The target was the hydrogenase maturation factor HypA from unclassified Candidatus Margulisiibacteriota.

Target sequence: MLINESTVMHEMSIAQNIMDLCLEEGKKAKAEKIIKINIRIGRLTGIVSDSLTFCFDIMKEGTIADNAEMMIITNPVRLRCKKCETEYVVDDLPWMCANCDSLRYSIISGNEFYIESIELE

Starting minibinder: QRYADVEAEVRRSDDGRGFHLEVRDPEDGRRYRYWFDPRVGLAHSLERPDLPPVVRAVVRAVLAQ

Computed backbone of the complex, before any changes:
Amino acid sequence: MLINESTVMHEMSIAQNIMDLCLEEGKKAKAEKIIKINIRIGRLTGIVSDSLTFCFDIMKEGTIADNAEMMIITNPVRLRCKKCETEYVVDDLPWMCANCDSLRYSIISGNEFYIESIELE
Amino acid sequence: QRYADVEAEVRRSDDGRGFHLEVRDPEDGRRYRYWFDPRVGLAHSLERPDLPPVVRAVVRAVLAQ
């Protein structure tokens, strides 16, 4: 009873944090409604966008976010080649430098998660 | 004269964890209200396809300061 349930509880916890921030900012602004919640998620976070949206949709009922739309953009994995310093974006393994084919890299981005902005009414 | 009729207000949140933007579109009178993450949200919002043009213009002006 541990692995898959632990994953769902993770997205539920994230969704709760999103809800808390949105309601707090809505209250400060004396908003009547929350319209959109703009989110960026790095591909390396392992966050499942559909699961996150599902959890949020349950939590938003009865709040000023009741009709809010969660708008998620997935940020790609961006690397810097350790051999030639070229920065490049990757999809699937193996991750190879776009300039010199080196397999040596440092990760510039792809592990981030944040609420970028909230549209209020 | 490009922004002559645009009414916009930008202010920091009381706790410094964001800032608020209010913009009135002079074309149709619609008002837009946003909270933005203070470090990254403003610049990245320009990449969103659904950002209203008047809001985009104000965001660009703020970033140019």

All structures and binding outcomes described here were computed, and none was measured experimentally.

The first design carried Asp37→Ser, at a binder loop residue that packed against the target's Glu116 and shared a backbone hydrogen bond with it. Predicted affinity was higher, and this became the working design. Serine kept the backbone bond, and the gain plausibly came from removing a negative charge beside the glutamate.

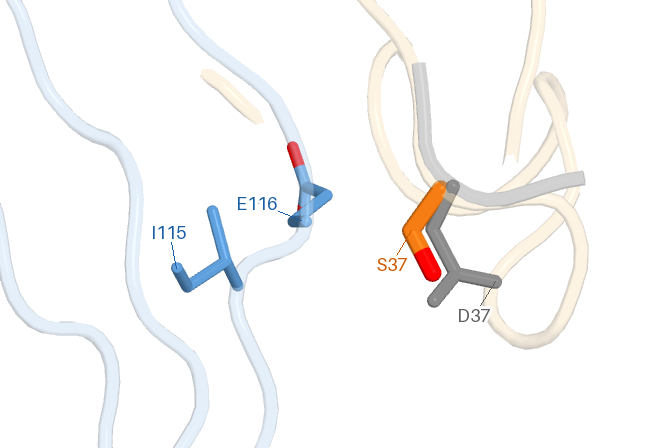
Asp37→Ser beside the target's Ile115 and Glu116, with the old side chain in gray, the new one in orange and target residues in blue. Here and below, any dashes link polar atoms that lie close in one sampled model; the text goes by what most predictions agree on, which may be fewer bonds.

Gly41→Ala + His44→Glu altered the binder's first helix, where the glycine had no steady target contact and the histidine lay against the target's Arg40, Tyr114 and Glu116. The pair ranked higher and was carried forward. Glu44 kept only a backbone bond to Arg40, while the binder's Ser45 and Arg48 gained hydrogen bonds to the target's Glu116 and Ser117, respectively. Alanine may have steadied the helix, but neither substitution could be credited alone.

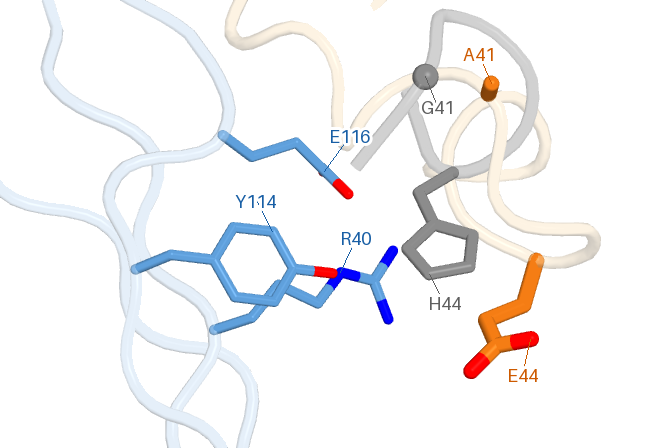
Gly41→Ala + His44→Glu, with the target's Arg40, Tyr114 and Glu116.

In the same helix, Val40→Glu replaced a residue that by now had no steady contact with the target. The design ranked far lower and was discarded. The glutamate found no partner, and the binder's Ser45 lost its bond to the target's Glu116. A new negative charge near that acid may have been responsible.

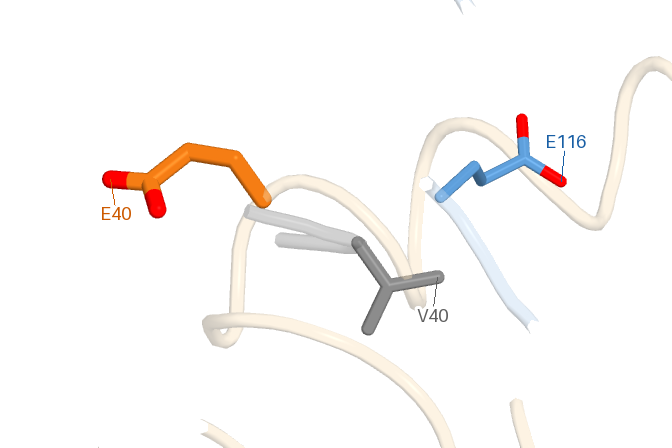
Val40→Glu near the target's Glu116.

Phe19→Tyr added a hydroxyl to a residue in the binder's second strand that did not steadily touch the target. Predicted affinity was much lower. Tyrosine made no contact either, but the neighboring His20 lost its hydrogen bond to the target's Glu25, suggesting an indirect effect through the binder's own packing.

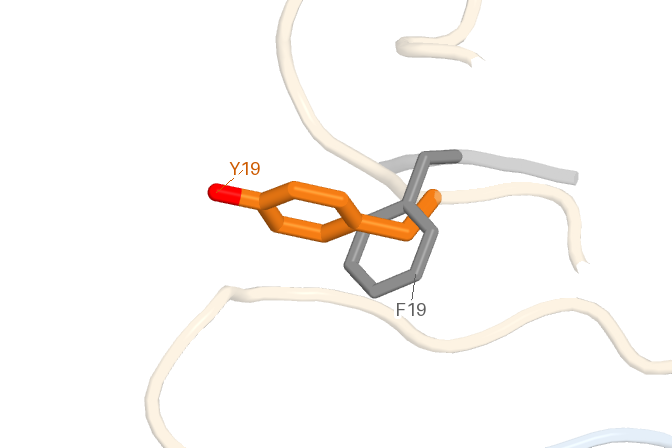
Phe19→Tyr, with no target residue close enough to be drawn.

Ser37→Lys returned to the loop residue that lay against the target's Glu116 and bonded to its backbone. The substitution was computed to be strongly unfavorable. No reliable pose emerged, so contacts could not explain the result, but a charge opposite to the glutamate's was evidently not enough.

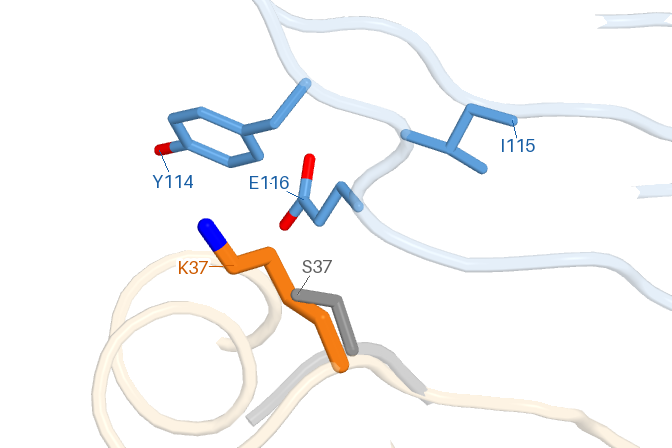
Ser37→Lys with the target's Tyr114, Ile115 and Glu116.

The binder's His20, on the second strand, packed against the target's Glu25 and hydrogen-bonded to it. With His20→Asp, the design ranked far below the working design. The binder adopted a different pose in which the aspartate had no steady contact, probably because a hydrogen-bond partner for Glu25 had become a charge that repelled it.

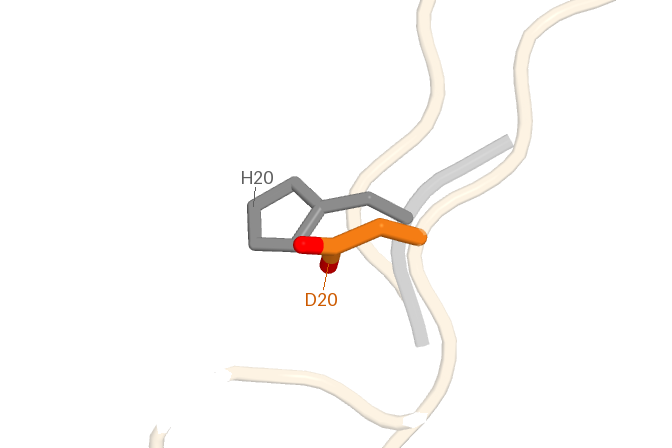
His20→Asp, with the old binder laid onto the new pose and no target residue near enough to be drawn.

Pro38→Ser changed a binder loop residue that had no steady contact with the target. Predicted affinity was higher, and the substitution joined the working design. Ser38 made no contact itself, but the adjacent Ser37 gained hydrogen bonds to the backbone of the target's Ile115 and Glu116, and the binder's Ala41 now packed on Glu116. Removing the proline ring may have let the loop settle against the target strand.

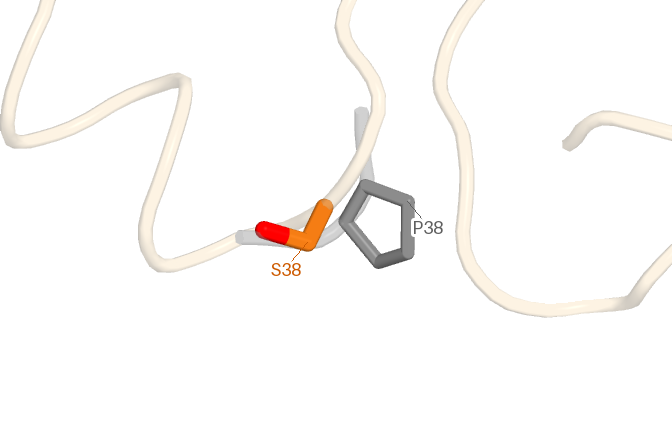
Pro38→Ser, with no target residue within drawing range.

Arg33→Met was made in the binder's third strand, where arginine bonded to the backbone of the target's Ala29, packed on Leu120 and paired with it backbone to backbone. This was computed to be highly unfavorable. The pose shifted: methionine paired with Ile118 instead, and the binder's Trp35 lost both its own pairing with Ile118 and its packing on the target's Leu21. The strands appeared to have slipped out of register.

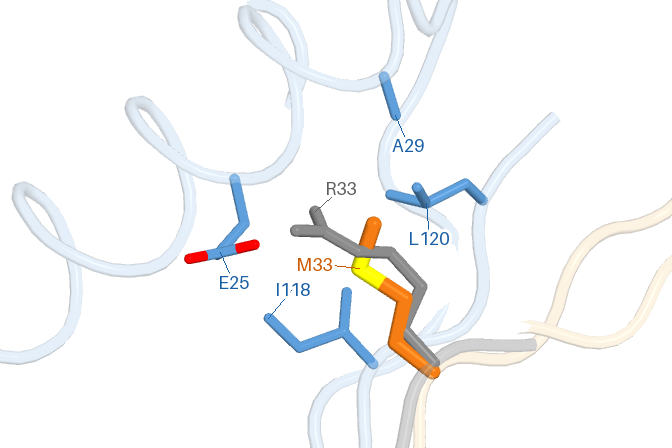
Arg33→Met with the target's Glu25, Ala29, Ile118 and Leu120, the old binder laid onto the new pose.

Arg48→Tyr replaced a binder loop residue that rested on the target's Asn38 and Ile73, formed a salt bridge with Glu116 and hydrogen-bonded to Ser117. The ranking was about the same, so arginine stayed. Tyrosine preserved the packing and hydrogen-bonded to both Glu116 and Ser117, which suggested that a long side chain with a polar tip sufficed without a charge.

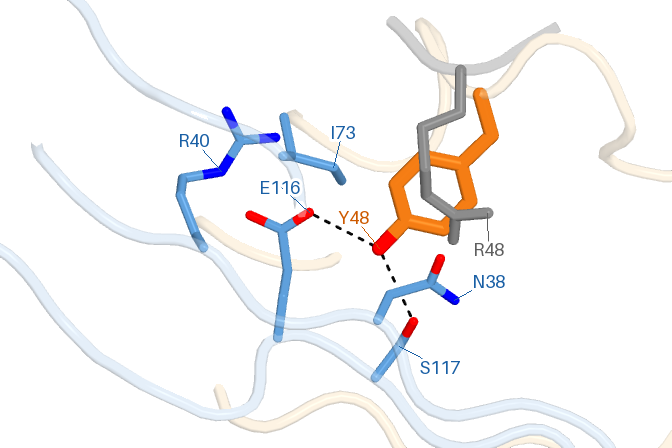
Arg48→Tyr among the target's Asn38, Arg40, Ile73, Glu116 and Ser117.

Glu44→Asp shortened a binder side chain that, in the working design, formed a salt bridge with the target's Arg40, hydrogen-bonded to Tyr114 and lay close to Glu116. Predicted affinity was essentially unchanged, and glutamate was retained. Aspartate kept the Tyr114 bond and the backbone bond to Arg40 but lost the salt bridge, which therefore seemed to contribute little.

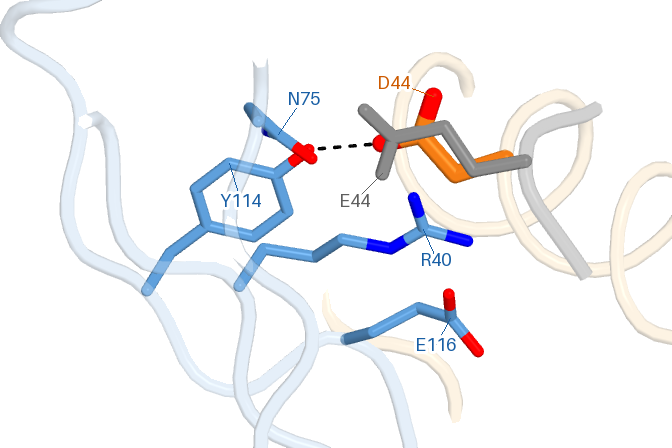
Glu44→Asp with the target's Arg40, Asn75, Tyr114 and Glu116.

Ala41→Leu enlarged the binder's helix residue that packed on the target's Glu116. The design ranked much lower. Leucine reached Tyr114 as well, but the binder's Glu44 lost its packing on both residues, as though the added bulk kept the helix from sitting closely.

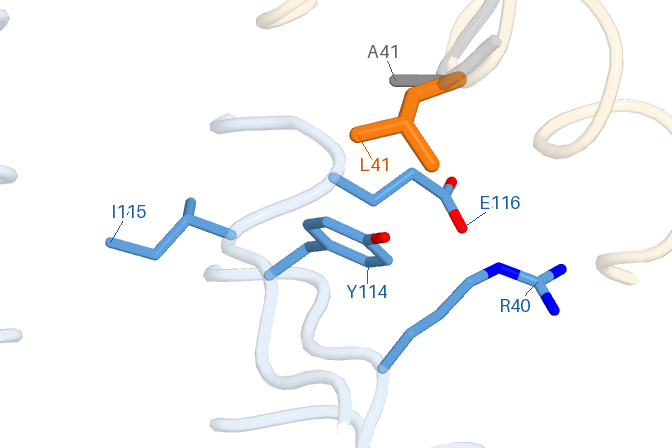
Ala41→Leu against the target's Arg40, Tyr114, Ile115 and Glu116.

Ser37→His put a ring where the binder's serine bonded to the backbone of the target's Ile115 and Glu116. The substitution was computed to be neutral and was not adopted. Histidine kept the backbone pairing with Glu116 and packed against it, perhaps offsetting the lost side-chain bonds. Size alone was thus unlikely to explain the result with lysine.

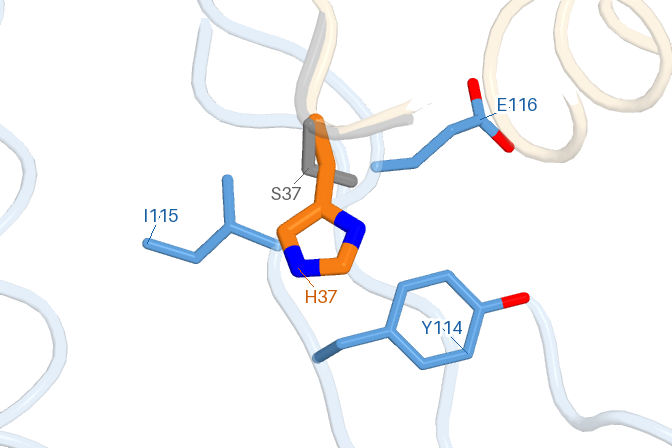
Ser37→His with the target's Tyr114, Ile115 and Glu116.

Glu44→Tyr removed the charge from the binder residue that touched the target's Arg40, Tyr114 and Glu116. This design ranked level with the working design, which was kept. Tyrosine held only the backbone bond and packing with Arg40. Since glutamate, aspartate and tyrosine all made that bond, it may have mattered more than the side chain.

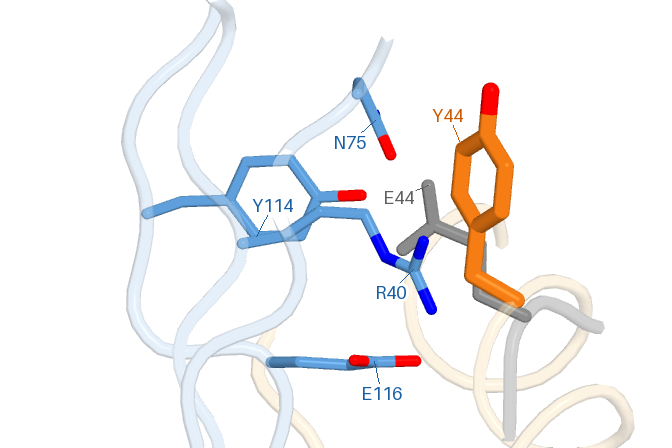
Glu44→Tyr with the target's Arg40, Asn75, Tyr114 and Glu116.

Asp14→Asn neutralized a binder loop residue that only grazed the target's Lys28. Predicted affinity hardly moved, and aspartate remained. Asparagine had no steady contact, consistent with a position too peripheral to matter.

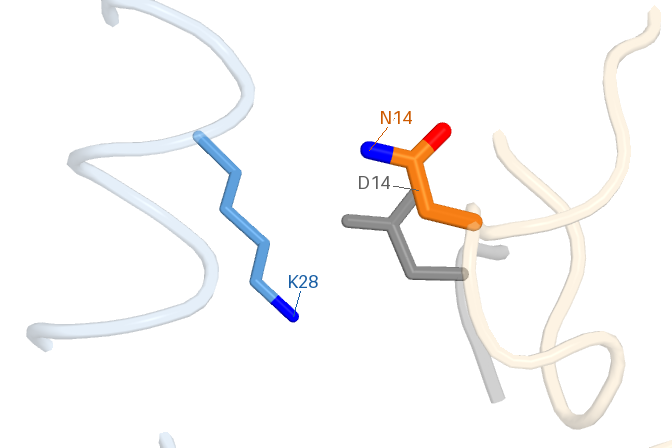
Asp14→Asn near the target's Lys28.

In the binder's first helix, Glu47→Asp shortened another salt-bridge partner of the target's Arg40. The result was a comparable ranking, and the substitution was set aside. Aspartate scarcely reached the arginine, implying that this bridge was also dispensable.

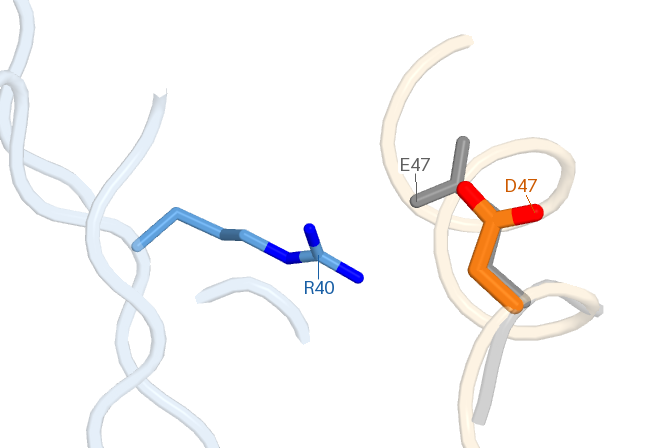
Glu47→Asp beside the target's Arg40.

Arg33→Asn revisited the binder residue that bonded to the target's Ala29 and paired with Leu120. It was computed to be neither favorable nor unfavorable, and arginine was kept. Asparagine lost the Ala29 bond but retained the pairing and packing with Leu120. The penalty for methionine therefore more likely reflected the shifted register than the loss of that bond.

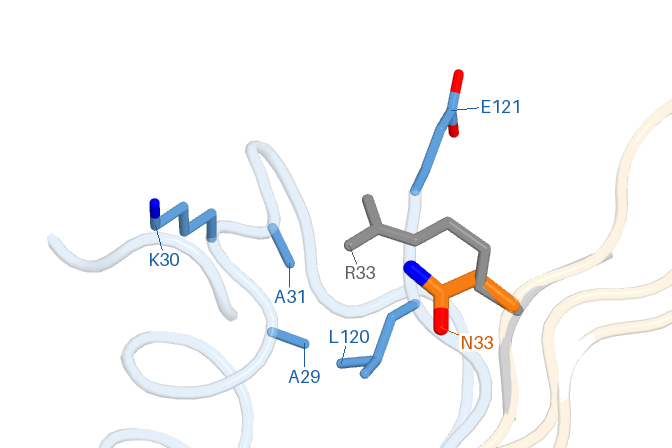
Arg33→Asn with the target's Ala29, Lys30, Ala31, Leu120 and Glu121.

The best design overall combined Asp37→Ser + Pro38→Ser + Gly41→Ala + His44→Glu. It ranked far higher than the starting binder, and its interface was predicted with confidence.

Final sequence: QRYADVEAEVRRSDDGRGFHLEVRDPEDGRRYRYWFSSRVALAESLERPDLPPVVRAVVRAVLAQ

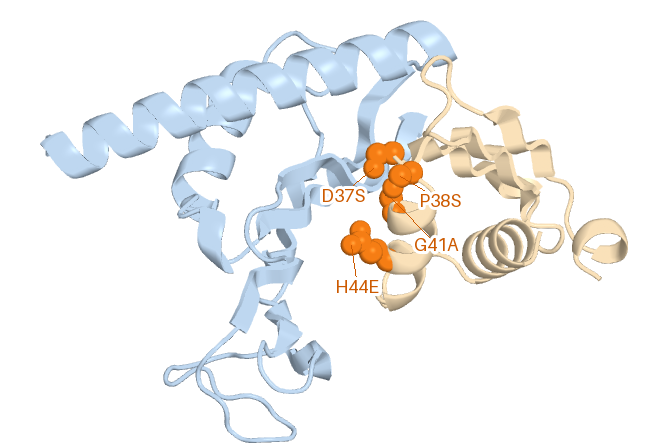
The final complex, with the target in pale blue, the binder in pale orange and side chains that differ from the start as orange spheres.

The predictions favored a binder that paired in register with the target's C-terminal strand, through backbone bonds from binder positions 33, 35 and 37 to Leu120, Ile118 and Glu116. Trp35, which was never varied, supplied a large aromatic side chain against the target's Leu21, Ile115 and Ile118. Elsewhere on the binder, the preferred residues were polar at 33 (arginine or asparagine), serine or histidine at 37, serine over proline at 38, small at 41, and long with a polar tip at 48. Position 44 accepted varied side chains, and individual salt bridges to the target's Arg40 appeared optional. The predictions argued against acids at binder positions 20, 37 and 40, near the target's Glu25 and Glu116, and against lysine at 37, methionine at 33, leucine at 41 and tyrosine in place of Phe19.